Researcher: The target is a DUF4304 domain-containing protein from Hymenobacter.

Target sequence: MLDKFDVQAQFTRLLSGKLWPEFKKRGYKRHCGNFRYYDAAGWGKIVNVQKSAFSTKGNISFTINTGLYLREAERYLMGRANEEKFLEPDCLIRKRIGSLAGNDLDLWYNLDGQTVWSDVEAVVTQDVHQVVLPYLDGIRSVEDIMHQLFRERGPGVFAGIRALFVYGRKAEARQWLADEQNSTVYTYRKKQLQELSRELDATE

Starting minibinder: DDDDEEIKKEIRLRIEKAMDQLKKIKKEIKSVMKEMEEAPSNGMSPEEMRLFMALLQMLRKALQFVMRSLESLKQALEEEQ

Predicted structure:
Amino acid sequence: MLDKFDVQAQFTRLLSGKLWPEFKKRGYKRHCGNFRYYDAAGWGKIVNVQKSAFSTKGNISFTINTGLYLREAERYLMGRANEEKFLEPDCLIRKRIGSLAGNDLDLWYNLDGQTVWSDVEAVVTQDVHQVVLPYLDGIRSVEDIMHQLFRERGPGVFAGIRALFVYGRKAEARQWLADEQNSTVYTYRKKQLQELSRELDATE
Amino acid sequence: DDDDEEIKKEIRLRIEKAMDQLKKIKKEIKSVMKEMEEAPSNGMSPEEMRLFMALLQMLRKALQFVMRSLESLKQALEEEQ
């Protein structure tokens, strides 16, 4: 039986024994707290189980990050691509489990010496099965990622516009750029958007 | 081993780039706030105020994402030891 006061062992058992099997049977590969699916066509999806920087051996707080990866977008933006070894921060679309559930609050789970293991296991497992897996299972192609990118847009405006352009979605990239130009009152951002417009013109 | 050192090197490069982006976003937030404070004496129009506030919200979200990236990348670096 696991020592209920061994918080690190409880965390490892949750990852390896409860979470990972669902991703393994879906063809993901694992490296530590990262469950990655990478397609030879140059797209991927990832779950990253992230411990808080304030975690200790006796008190672990953690959350679940998701990412949707596009190799050619990364190559354009960064000058190189990590491909099958991509990490969640390399992803163009990034959502934490609380955001996926439609909650404004950041969702964190906690394990310590007072924690009832089965309660945390049940809540995390339920959230993964009801929120994370349906989301990720719905992503099957570059086209799925591109549709979500344009629909949702998000705070990564410049990277998103460039990604749409790199993947041949030039009309959508130009529409997003125009919308940003029409809503910008801040002088420096107007200049940035003009520079992006010139970059896209030169790349065509 | 060689693969391990290459992975660590690539993570460190991402951390460095994220640190630079963090500094740029913080500076941009300050610049936007200064532009709002220096508005004419009777203030901005309601539409201008709304657009500046939306920009600040977007920049604060971008800042949050960079901070999250740094935490994740530092954890990834620790895991490669």

Modeller: Every structure and binding outcome here is a computed prediction, not an assay result.

Researcher: Binder R14, in helix 1, forms a salt bridge with target D90 and a hydrogen bond with N82. Is R14E likely to improve, impair or maintain binding?

Modeller: It likely impairs it severely, and no reliable bound pose emerges. Glutamate probably replaces attraction to D90 with repulsion.

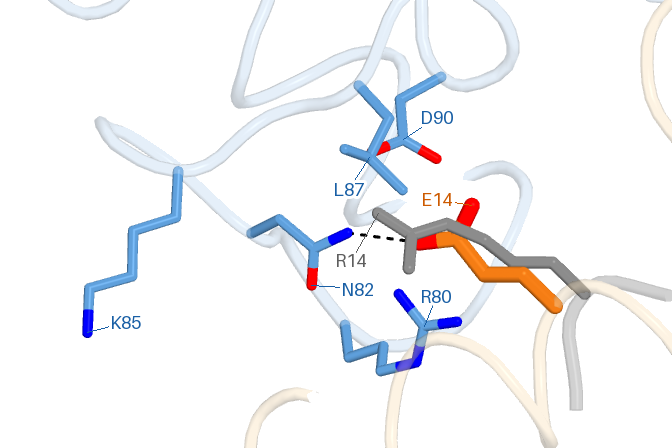
R14E near target N82 and D90, with the old side chain gray, the new one orange and target residues blue. Throughout, dashed lines are the polar contacts of just the one model drawn; only those that persist from model to model count as bonds in the text.

Researcher: Binder E28 grazes target Y186, R189 and Q192, while E71, in helix 2, hydrogen-bonds to target Q50. Is predicted binding lower or higher after E28R+E71D?

Modeller: Much lower. R28 packs against and hydrogen-bonds to target Y188, but D71 hardly reaches Q50. Aspartate may be too short, or arginine may suit the neighborhood of R189 poorly; the pair leaves this unresolved.

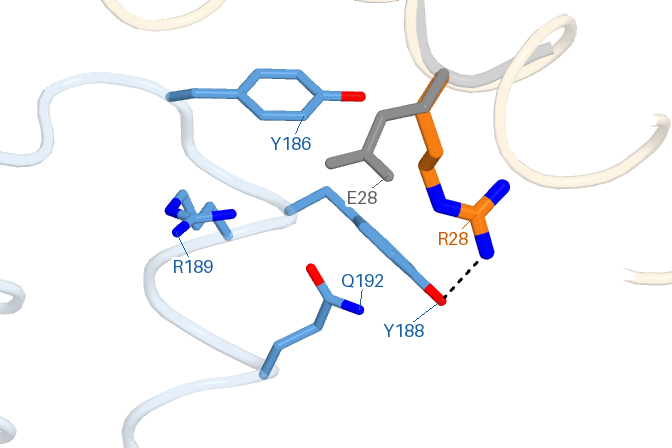
E28R with target Y186, Y188, R189 and Q192.

Researcher: Binder E6 has no consistent target contact. True or false: E6W strengthens predicted binding.

Modeller: False; it gets weaker. Tryptophan rests against target N82, a contact that doesn't explain the decline.

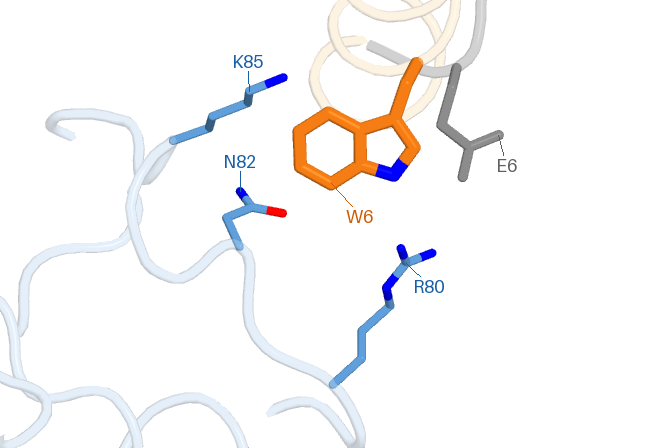
E6W with target R80, N82 and K85.

Researcher: Is E71K, at the binder residue that hydrogen-bonds to target Q50, predicted to improve on the template, our best design so far?

Modeller: No, it is a large step backward. Lysine finds no lasting partner. It cannot accept a hydrogen bond as glutamate does, and nearby target R96 may repel it.

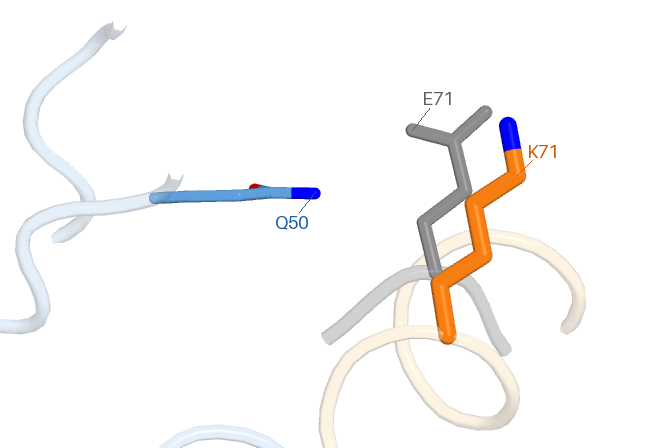
E71K with target Q50.

Researcher: In binder helix 2, L51 lies against target S183 and V185, while S69 touches target P89 and hydrogen-bonds to R94. With L51K+S69A, would predicted binding get stronger?

Modeller: Yes, and this becomes the template. K51 keeps the packing and adds a hydrogen bond to the backbone of target N182, while A69 only brushes its neighbors. Lysine's hydrocarbon stem and polar tip may suit that spot, but neither edit can take sole credit.

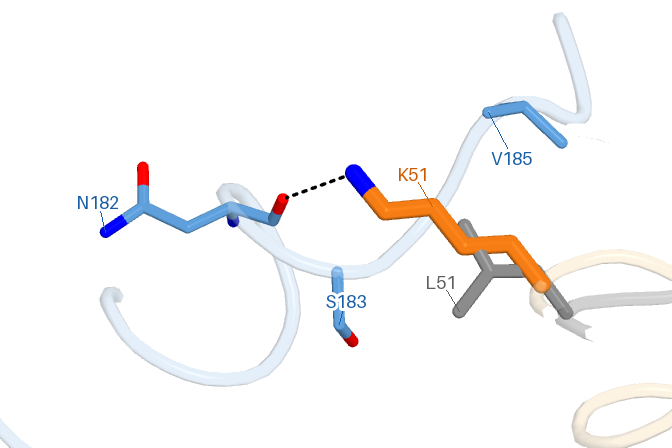
L51K with target N182, S183 and V185.

Researcher: Binder F52 packs against target V185 and Y186. How does F52Y change predicted binding?

Modeller: It boosts binding and is carried forward. The ring keeps its packing, and the added hydroxyl plausibly explains a new hydrogen bond to V185's backbone. Binder E35 also gains one to the backbone of target T187.

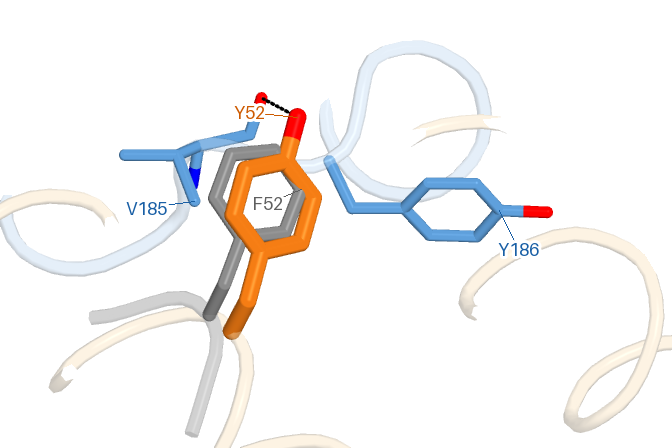
F52Y with target V185 and Y186.

Researcher: Binder R14 now contacts target N82, L87 and D90, and binder Q75 leans on target Q50. What is your estimate for R14Y+Q75S?

Modeller: It likely impairs binding heavily, leaving no trustworthy pose. Tyrosine cannot form the D90 salt bridge and serine has less reach than glutamine, so either could contribute.

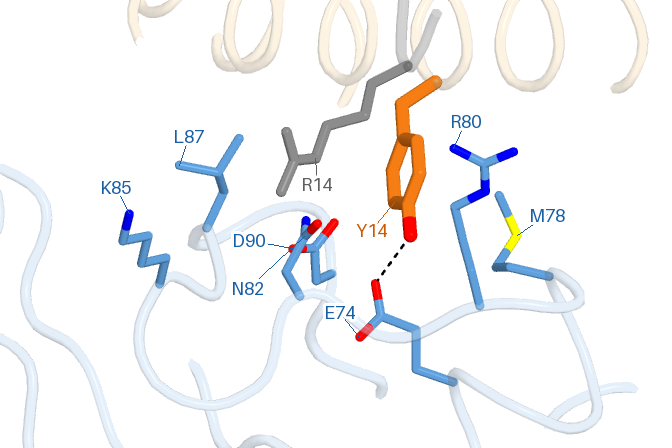
R14Y with target N82, L87 and D90.

Researcher: Binder S31 hydrogen-bonds to target Y186, and binder E71 now forms a salt bridge with target R96. Is binding expected to be lower or higher after S31L+E71K?

Modeller: Far lower. L31 scarcely meets Y186, K71 only skims Q50, and binder E35 loses its hydrogen bonds to target T187. E71K was already harmful alone, so it may account for the drop; leucine's share is unclear.

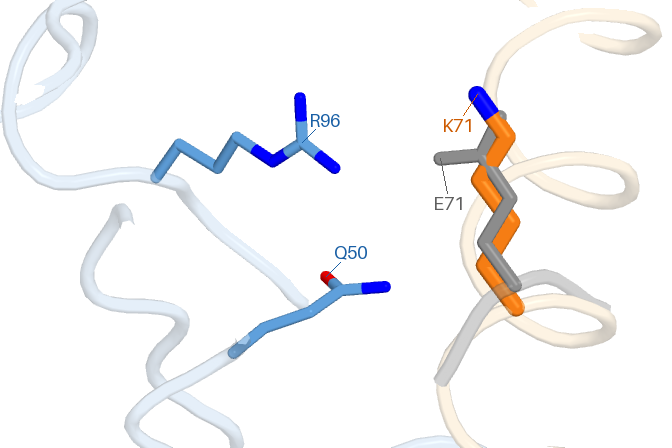
E71K with target Q50 and R96.

Researcher: Binder R68 packs against the like-charged target R96 and forms a salt bridge with target D106. True or false: R68Q strengthens modelled binding.

Modeller: False; it is essentially unchanged, so the template stays. Glutamine still rests on R96. Losing a repulsion and an attraction together may roughly cancel out.

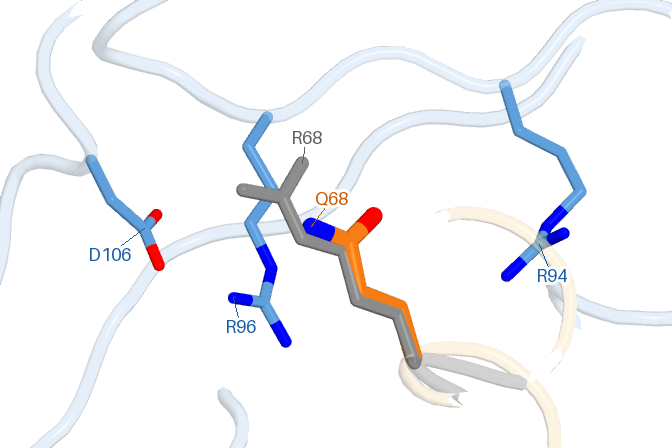
R68Q with target R94, R96 and D106.

Researcher: Binder V32 and L55 both pack against target Y186, and L55 also meets target R189. Is V32D+L55E a predicted improvement?

Modeller: No, it is a major step backward, without a credible pose. Both edits put charge where hydrophobic side chains met an aromatic ring, which could be costly, but this design cannot separate them.

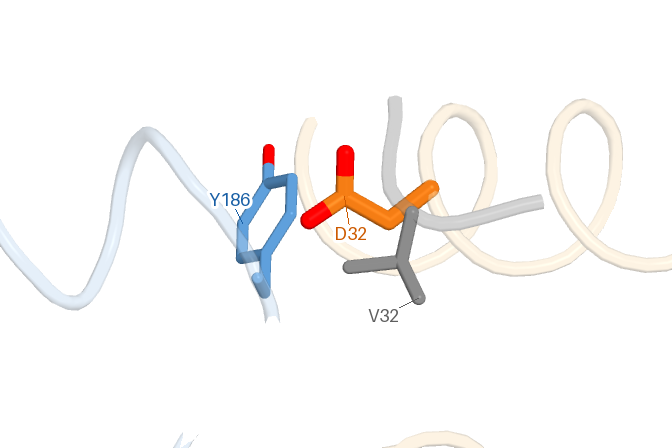
V32D, laid onto the earlier design's pose, with target Y186.

Researcher: If the binder carried only L55E, replacing that leucine beside target Y186 and R189, would predicted binding get stronger?

Modeller: Yes, and it joins the template. Glutamate still packs on Y186, while adding a salt bridge to R189 and a hydrogen bond to target T184. This points to V32D as the previous design's problem: position 55 offers an acid polar partners, whereas position 32 apparently does not.

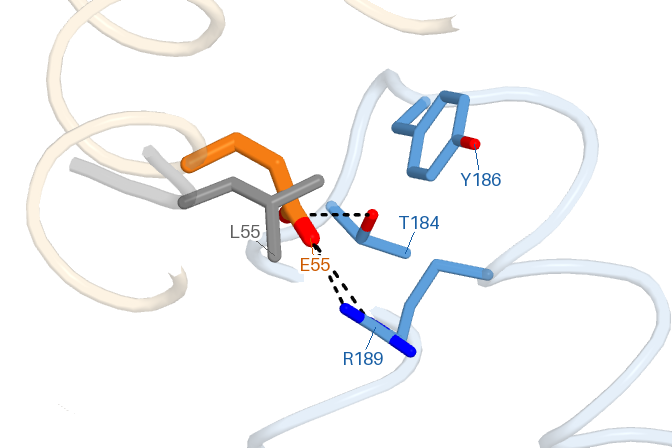
L55E with target T184, Y186 and R189.

Researcher: Binder R14 now forms salt bridges with target E74 and D90, touches M78 and sits near the like-charged R80. Binder S72 hydrogen-bonds to target E88 and touches P89. How does R14Y+S72V change predicted binding?

Modeller: It leaves binding about as is, and neither edit is kept. Y14 packs on M78 and P89 and hydrogen-bonds to P89's backbone, while V72 sits against E88 and P89. Nonpolar contact may make up for the lost polar bonds.

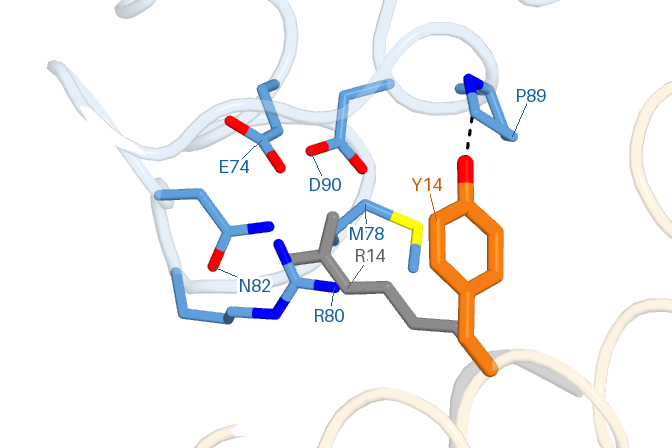
R14Y with target E74, M78, P89 and D90.

Researcher: Binder A62, within helix 2, lightly touches target P155. What do you estimate for A62P?

Modeller: It likely impairs binding. Proline packs against P155, but binder S31 loses its hold on target Y186, and binder E55 its salt bridge to R189. Proline lacks the backbone hydrogen a helix needs, so it may distort the helix and shift those contacts.

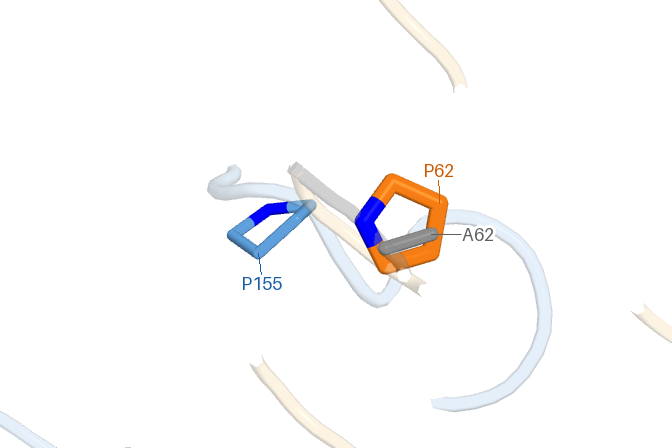
A62P with target P155.

Researcher: Binder E79 rests on target C32 and hydrogen-bonds to N34. Is predicted binding lower or higher after E79D?

Modeller: Neither; it is essentially the same, and the template keeps glutamate. The shorter aspartate retains C32 but loses N34, suggesting that this hydrogen bond contributes little.

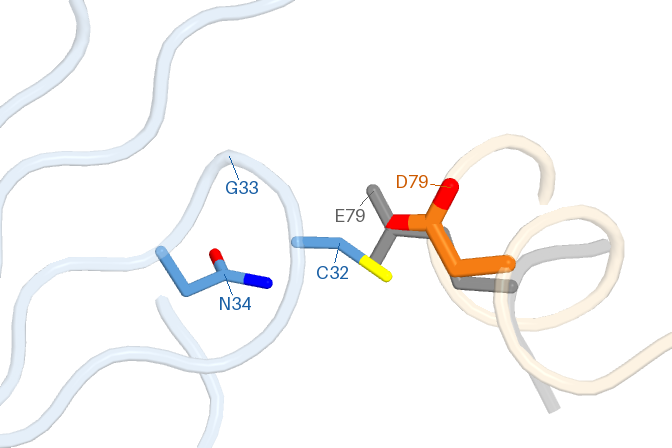
E79D with target C32, G33 and N34.

Researcher: Binder R14 still pairs with target E74 and D90 and touches M78. True or false: R14Y alone strengthens predicted binding.

Modeller: False; it gets weaker. Tyrosine keeps M78 and hydrogen-bonds to E74, but the salt bridges are gone, which probably accounts for the loss. Binder Q75 also loses its hydrogen bond to the backbone of target K51. Since R14Y+S72V held level on this same template, S72V seems to compensate, though its effect alone is unknown.

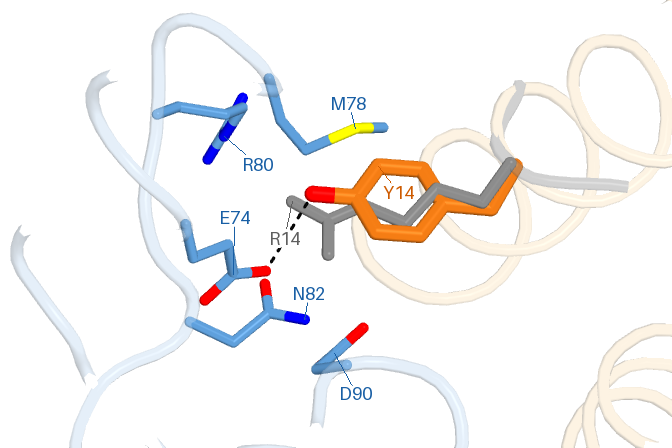
R14Y with target E74, M78, R80 and D90.

Researcher: Which design is best overall?

Modeller: The one carrying L51K+F52Y+L55E+S69A. It is predicted to bind far better than the starting design, with a confidently modelled interface.

Final sequence: DDDDEEIKKEIRLRIEKAMDQLKKIKKEIKSVMKEMEEAPSNGMSPEEMRKYMAELQMLRKALQFVMRALESLKQALEEEQ

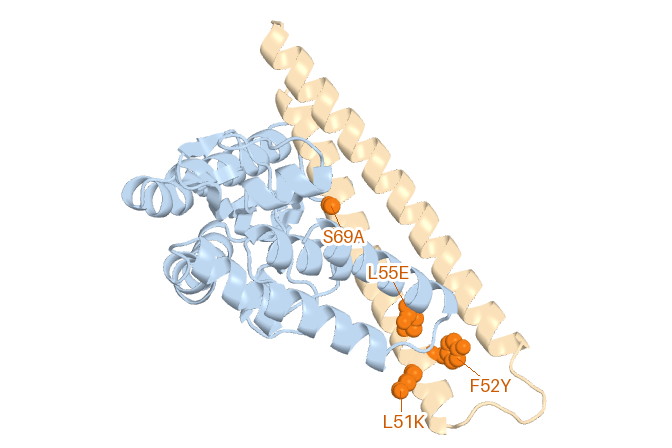
The final complex, with the target pale blue, the binder pale orange and side chains that differ from the start as orange spheres.

Researcher: What does this target want from a binder?

Modeller: Along the target's stretch from N182 to R189, the predictions favor side chains that combine packing with a polar tip: tyrosine at binder position 52 against V185, and glutamate at 55 reaching T184 and R189. Lysine at 51 fits that pattern, though its support comes only alongside S69A. Target Y186 is flanked by binder S31, V32 and E35, and position 32 appears best kept nonpolar.

Elsewhere, the predictions favor arginine at binder position 14, facing target E74 and D90, and glutamate at 71, near target Q50 and R96, even though E71 has no steady contact in the final model. Binder M58 and F65 cover target P155, and L73 covers P89, although these go untested. Positions 68 and 79 tolerate glutamine and aspartate, respectively.

The predictions argue against charge reversal at 14 or 71, aspartate at 32, proline at 62 and tryptophan at 6. Those last two each add a contact yet weaken modelled binding, so a new contact is not enough to justify an edit.